The binding site on this DUF2262 domain-containing protein poses a mixed chemical problem. Its strands display tryptophan and methionine side chains among charged ones, and the surrounding loops are rich in acids and prolines. A binder has to cover the greasy surfaces without stranding the polar groups beside them. The starting design is a 63-residue minibinder made of two helices.

Target sequence: MARFNFTQDPEEPDLWAAENVPAGDGRPPIHVMIQTDGEEPDSGASKVVKGIIDNLDDHILAAAEFLLDNYSYEHCKKLGIEDDQLLQEETAEAMAEKAVLRALWLFDEDGDGYELWFTLPWDPVHTYDVEFEDGAPVSCSVND

Starting binder: RRSREYRRRIRQYIFDRLWDIFYPEIIDLARAMAERNPGGSKLYRLALEAYQERQARRRFRRR

The structures and binding effects described here may be plausible, but they are computed, not measured. Each variant is built on the current lead, initially the starting design. Target residues are labelled as such, and all others belong to the binder.

## Variant 1: I14V+M33R+G40A

In the first helix, I14 rests on target L15, M33, W105 and W117, and binder M33 on target Q85 and P121. G40, in the second helix, grazes target G80. Computed binding is essentially unchanged, so the starting design stays. V14 keeps only target M33 and W117, R33 hydrogen-bonds to target Q85, and A40 adds nothing. Small losses and gains may cancel.

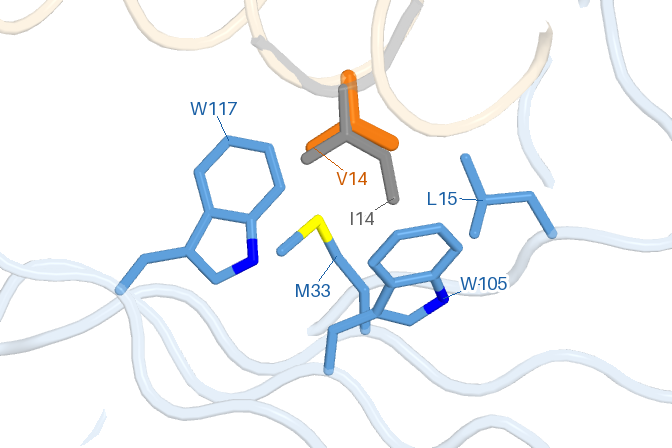
I14V, with the old side chain gray, the new one orange, and target L15, M33, W105 and W117 blue. Only one of the repeated predictions is pictured each time, with dashes for its possible hydrogen bonds; the text counts only contacts that most of the models share.

## Variant 2: L18N+R54Y+R62N

L18 lies against target H31 and W117, R54 hydrogen-bonds to the backbone of target D144, and R62 has no stable partner. The combination is predicted to be damaging and is dropped. N18 bonds to target H31 but leaves the tryptophan, while Y54 and N62 hold nothing. A polar amide is probably poor cover for an aromatic ring.

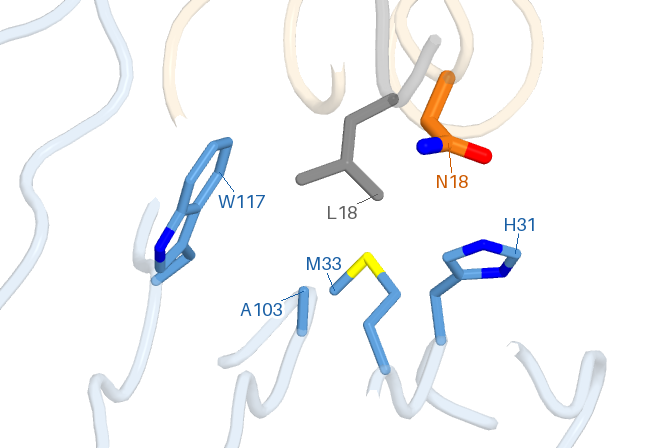
L18N among target H31, M33, A103 and W117.

## Variant 3: I10F+M33R+G39A

I10 touches target E12 and W105, binder M33 meets target Q85 and P121, and G39 shares a backbone hydrogen bond with target G80. The variant scores about level with the current lead and is not kept. F10 additionally reaches target D14, L15 and Q35, but R33 leaves target P121 and A39 loses the backbone bond, perhaps offsetting the broader packing.

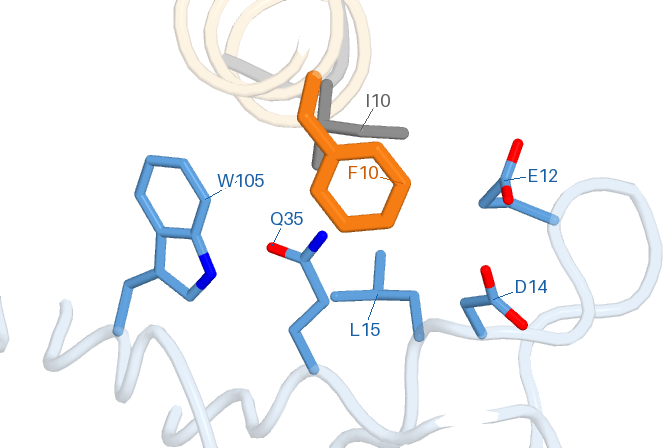
I10F beside target E12, D14, L15, Q35 and W105.

## Variant 4: F15I+R17K+L29E

Along the first helix, F15 covers target W117, T127, N143 and D144, R17 pairs with target D9, and L29 has no lasting contact. Computed binding goes up, and this becomes the current lead. I15 retains target W117 and N143, K17 preserves the salt bridge, and E29 forms a new one with target R102. W19 also gains target H126 and T127. Either the charge pair or the repacking could be responsible.

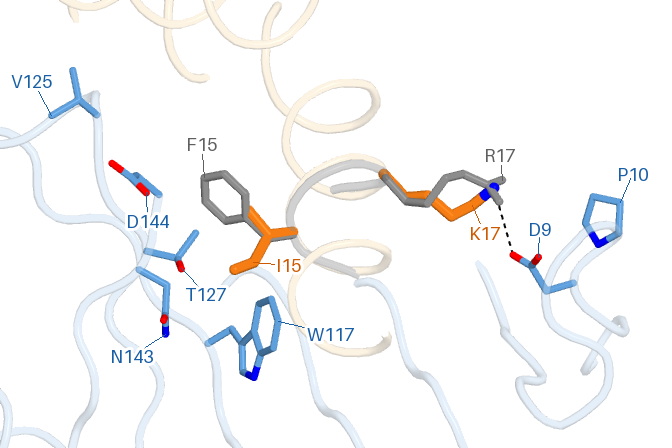
F15I and R17K with target residues including D9, W117, T127 and N143.

## Variant 5: I15E+F22Y+A50P

I15 sits on target W117 and N143, F22 on target H31 and R102, and A50 on target V125. The modelled interaction gets weaker, and the changes are discarded. E15 hydrogen-bonds to target N143 but lies near the like charge of target D129. Y22 bonds to the backbone of target R102, and P50 only skims its partner. Charge repulsion and a proline within a helix are both plausible costs.

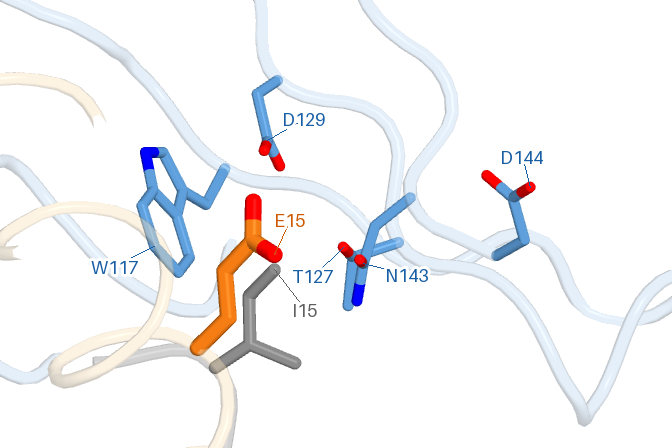
I15E near target W117, T127, D129, N143 and D144.

## Variant 6: R9N+F22Y+I26L

R9 forms a salt bridge with target E12, F22 contacts target H31 and R102, and I26 leans on target P124. By the score, this variant is inferior to the current lead. N9 loses the bridge, Y22 again bonds to the backbone of target R102, and L26 shifts to target T119. Both tyrosine variants give up target H31, so the hydroxyl may pull the ring from a better position.

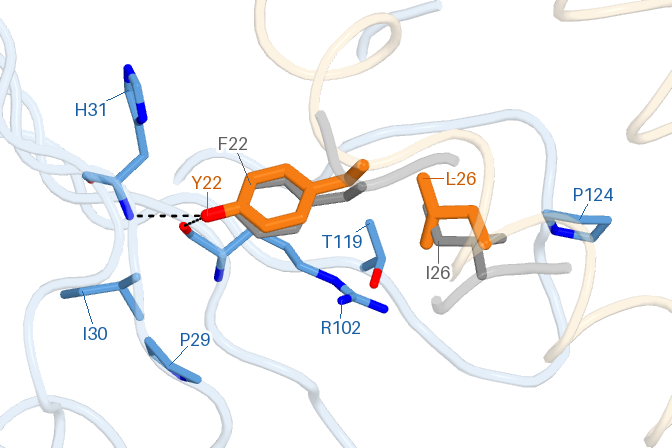
F22Y and I26L with target residues including H31, R102, T119 and P124.

## Variant 7: E29V+K42G+R54A

E29 pairs with target R102, K42 rests on target L79, and R54 brushes target V125 and D144. Replacing them is computed to be unfavorable, so the current lead stands. None of the new residues holds a contact. The lost charge pair and packing probably matter, and glycine may also loosen the second helix.

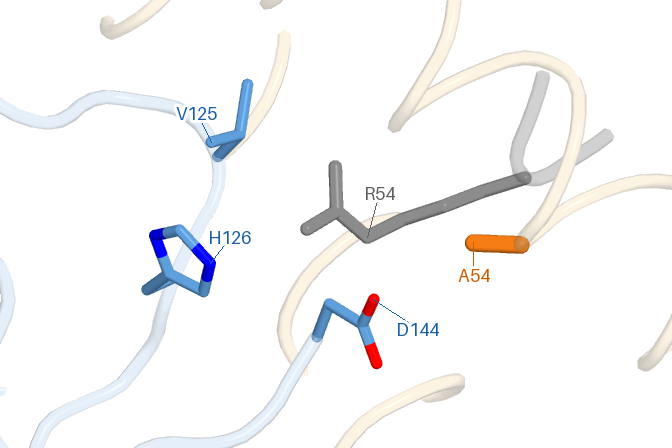
R54A beside target V125, H126 and D144.

## Variant 8: R9T+I14P+A47N

R9 pairs with target E12, I14 nestles among target L15, M33, W105 and W117, and A47 meets target P124. Computed binding goes down, and nothing is carried forward. T9 has no partner, P14 keeps only target M33 and W117, and N47 stays on target P124. Valine kept the same contacts as P14 in variant 1 without a net penalty, which suggests that proline's disruption of the helix backbone is the trouble.

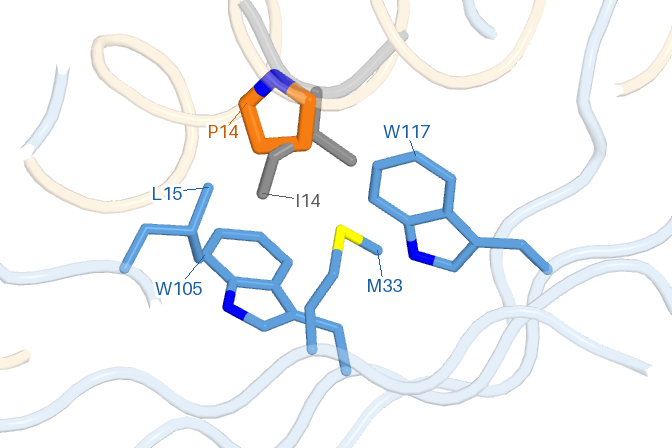
I14P among target L15, M33, W105 and W117.

## Variant 9: I10F+I14V+M33R

I10 contacts target E12 and W105, next to I14 on target L15, M33, W105 and W117. Binder M33 lies on target Q85 and P121. The modelled interaction gets stronger, giving a new current lead. F10 adds target D14, L15 and Q35, V14 releases target W117, and R33 retains target P121. Each change appeared earlier in a neutral variant. The larger ring and smaller neighbor may fit well together, although the rest of the binder has changed too.

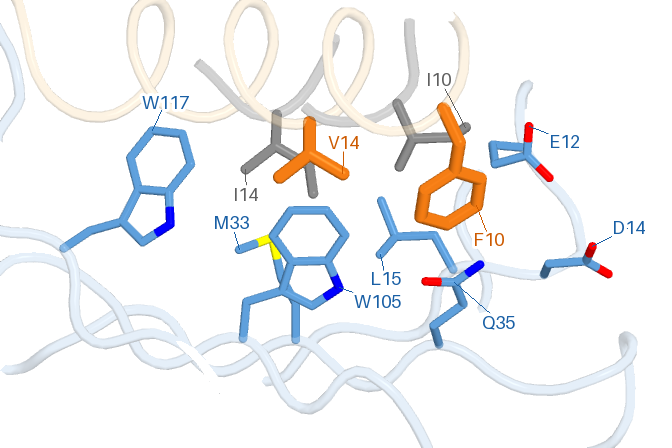
I14V and I10F with target residues including D14, L15, M33, Q35 and W105.

## Variant 10: I26V+L46M

From opposite helices, I26 presses on target P124 and L46 just reaches target P124 and V125. The pair is predicted to be advantageous and joins the current lead. V26 touches both target T119 and P124, while M46 settles onto that proline. A compact branch and a flexible chain may enclose its nonpolar ring more snugly.

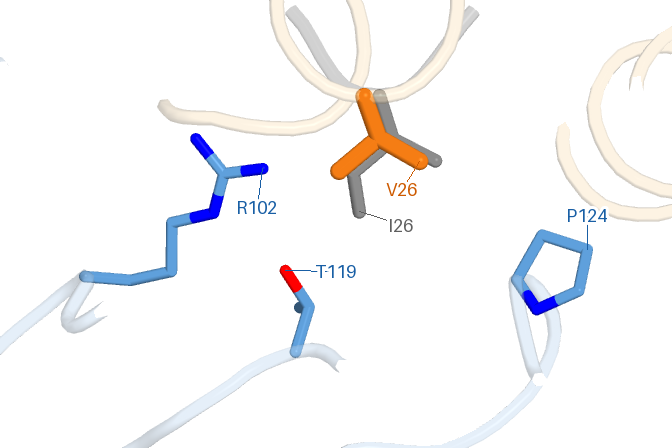
I26V near target R102, T119 and P124.

## Variant 11: Y13S+L43F

Y13 hydrogen-bonds to target D9 and spreads across target D9, E11, E12 and L15. L43 sits among target I81, Q85, W122 and P124. The result is inferior by the score and is set aside. S13 reaches only target E12, with a hydrogen bond, and F43 trades target Q85 for P121. Losing the ring's cover of the acidic loop is a likely cost, though the bulk of F43 could contribute.

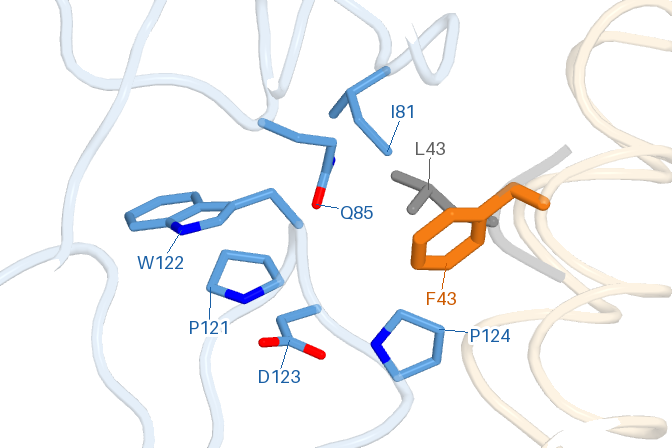
L43F with target residues including I81, Q85, P121, W122 and P124.

## Variant 12: Y6R+I21L+N37H

Y6 hydrogen-bonds to target D14, I21 touches target H31, and N37, in the connecting loop, grazes target D84 and Q85. Computed binding drops, leaving the current lead in place. R6 finds no stable partner, L21 keeps target H31, and H37 bonds to target D84. With polar contacts both lost and gained, the structure offers no clear explanation.

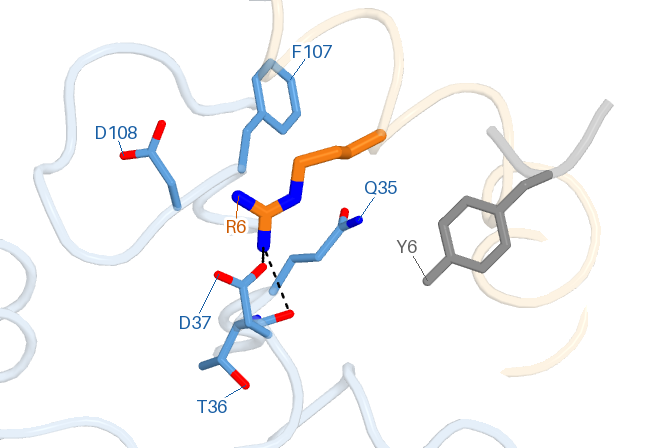
Y6R, with the old binder laid onto the new pose, near target Q35, T36, D37, F107 and D108.

## Variant 13: W19Q+F22I+R54F

W19 covers target V125, H126 and T127, F22 lies on target R102, T119 and T127, and R54 bonds to the backbone of target D144. This set is computed to be favorable and becomes the current lead. Q19 hydrogen-bonds to target T127 and the backbone of target D144, I22 keeps target R102 and T127, and F54 hardly engages. Y23 also gains packing and a backbone bond at target V125. Smaller side chains may let the helix settle against this polar edge.

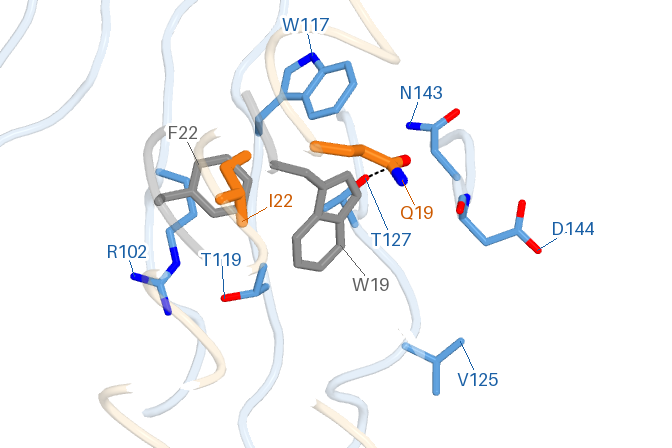
W19Q and F22I with target residues including R102, V125, T127 and D144.

## Variant 14: Y13A+K17Q+L18I

Y13 covers the target's acidic loop, K17 pairs with target D9 and touches target M33, and L18 rests on target M33, A103 and W117. The modelled interaction weakens, so the changes are not kept. A13 loses contact and Q17 offers target D9 only a hydrogen bond, while I18 keeps leucine's partners. A looser hold on the loop is the simplest reading.

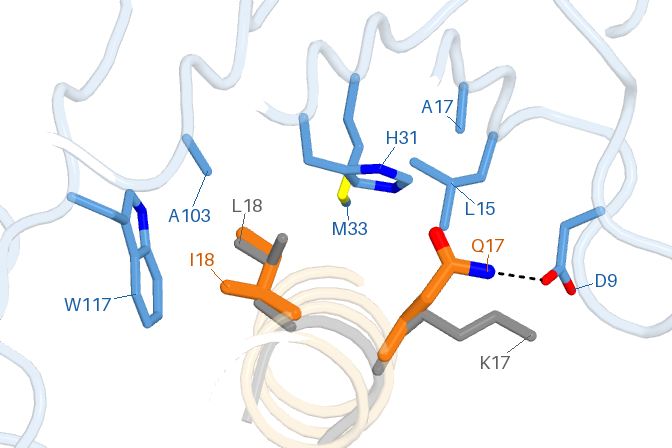
L18I and K17Q with target residues including D9, M33, A103 and W117.

## Variant 15: L18I+I22L+G39V

L18 contacts target M33, A103 and W117, I22 contacts target R102 and T127, and G39 skims target E82. Together the changes are predicted to be damaging and are dropped. I18 loses target A103, L22 keeps its partners, and V39 gains target G80 and I81. Hydrogen bonds from Q19 to target D144 and N37 to target D84 disappear, suggesting that altered side-chain shapes shift how the binder sits.

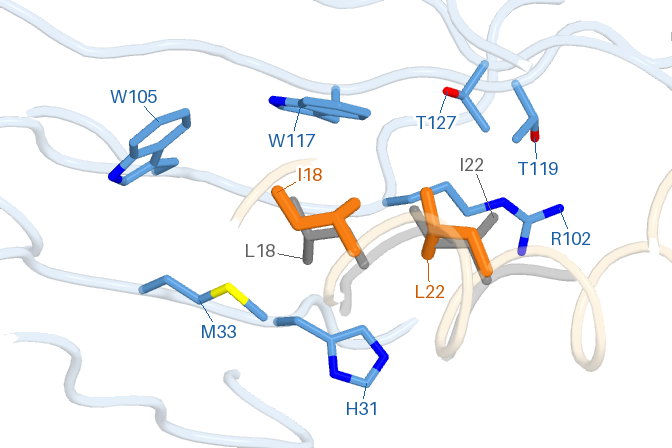
I22L and L18I with target residues including M33, R102, W117 and T127.

## Variant 16: L18I+I22L+R33D

L18 and I22 start from the same contacts on the target's strands, and R33 lightly touches target Q85 and P121. Computed binding goes down, and the current lead holds. I18 adds target H31, L22 loses target T127, and D33 bonds to target Q85. Meanwhile E25 loses its bridge to target R102. The isomer swaps shared with variant 15 are suspects, though neither is tested alone.

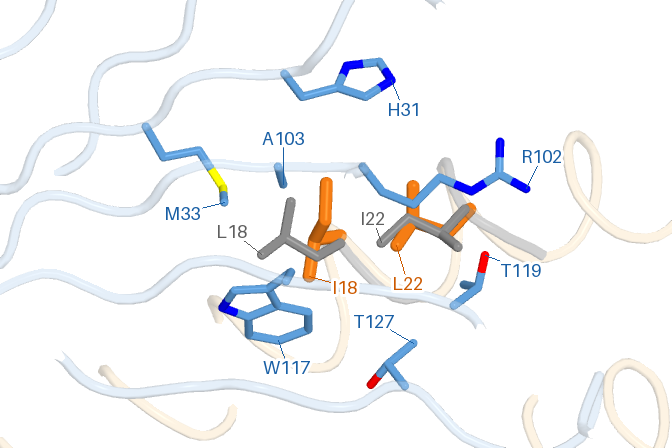
L18I and I22L with target residues including H31, M33, R102 and T127.

## Variant 17: E25L+L43T+F54A

E25 bonds to target H31 and pairs with target R102, L43 lies among target I81, Q85, W122 and P124, and F54 brushes target D144. The variant is computed to be unfavorable and is discarded. L25 cannot make those polar bonds, T43 keeps only target P124, and A54 remains peripheral. New salt bridges from R33 to target E82 and D84 apparently fail to compensate.

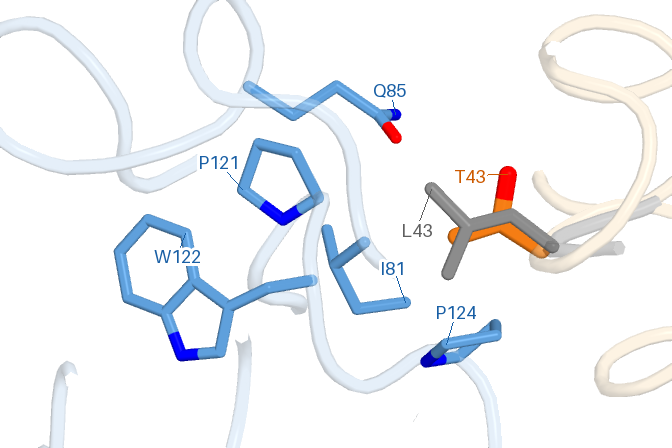
L43T among target I81, Q85, P121, W122 and P124.

## Variant 18: R8E+N37D+K42R

R8 has no stable partner, N37 bonds to target D84, and K42 lies along target L79 and G80, bonding to the former's backbone. The changes are predicted to be tolerated, but bring no gain and are not adopted. E8 stays free, D37 loses the bond, and R42 reproduces lysine's contacts. Either long, basic side chain seems to serve there.

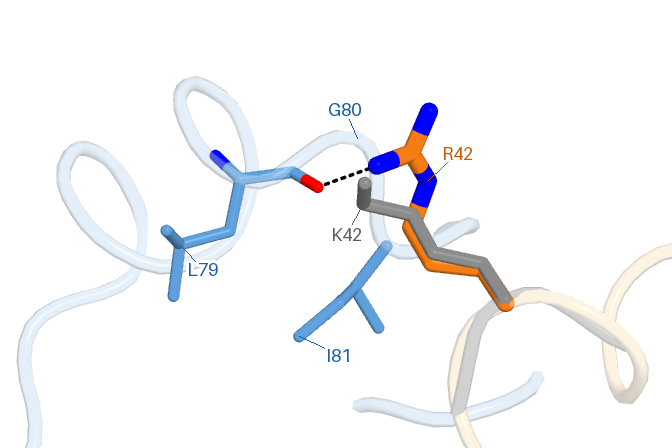
K42R beside target L79, G80 and I81.

## Variant 19: Y6K+Y13H+Q19L

Y6 hydrogen-bonds to target D14, Y13 to target D9, and Q19 to target T127 and D144. Computed binding holds about steady, and the current lead stays. K6 has no partner, H13 preserves the bond and most of the loop packing, and L19 rests on target T127 and D144 without bonding. Histidine appears to stand in for tyrosine, and the bonds from positions 6 and 19 look dispensable.

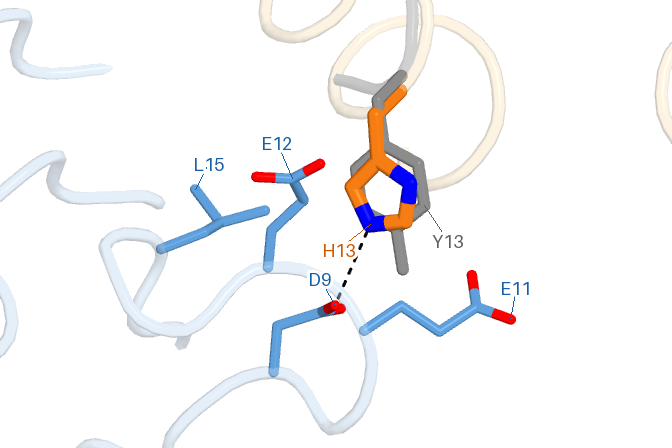
Y13H beside target D9, E11, E12 and L15.

## What this target wants from a binder

The best design overall is variant 13, whose predicted binding is far better than that of the start. It carries I10F+I14V+F15I+R17K+W19Q+F22I+I26V+L29E+M33R+L46M+R54F.

Final binder: RRSREYRRRFRQYVIDKLQDIIYPEVIDEARARAERNPGGSKLYRMALEAYQEFQARRRFRRR

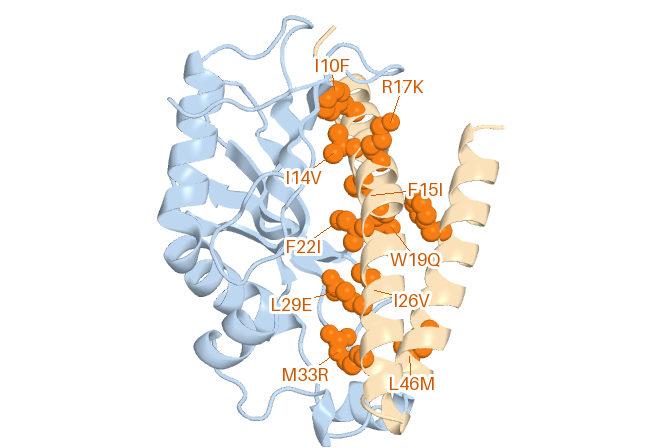
The final complex, with the target pale blue, the binder pale orange, and side chains that differ from the start as orange spheres.

Because changes come in groups, preferences at single positions are inferences. The predictions favor a nonpolar stripe on the first helix over target L15, M33, W105 and W117: an aromatic ring at binder position 10, compact branched residues at 14 and 15, and leucine at 18. Beyond it, I22 meets target R102 and T127, while V26, L43 and M46 gather around target P124.

At the margins, the predictions favor matched polar groups: a hydrogen-bonding ring at 13 and a positive charge at 17 for target D9, glutamates at 25 and 29 for target R102, and a long, basic residue at 42 for the backbone of target L79. Position 19 accepts a medium-sized side chain, either glutamine or leucine.

Variants fare worse in the predictions when they put proline within a helix, an acid at 15 near target D129, a small residue at 13, or tyrosine or leucine at 22, and when they replace L18 or L43. Several of them gain hydrogen bonds or salt bridges, so a new contact should always be weighed against what it displaces.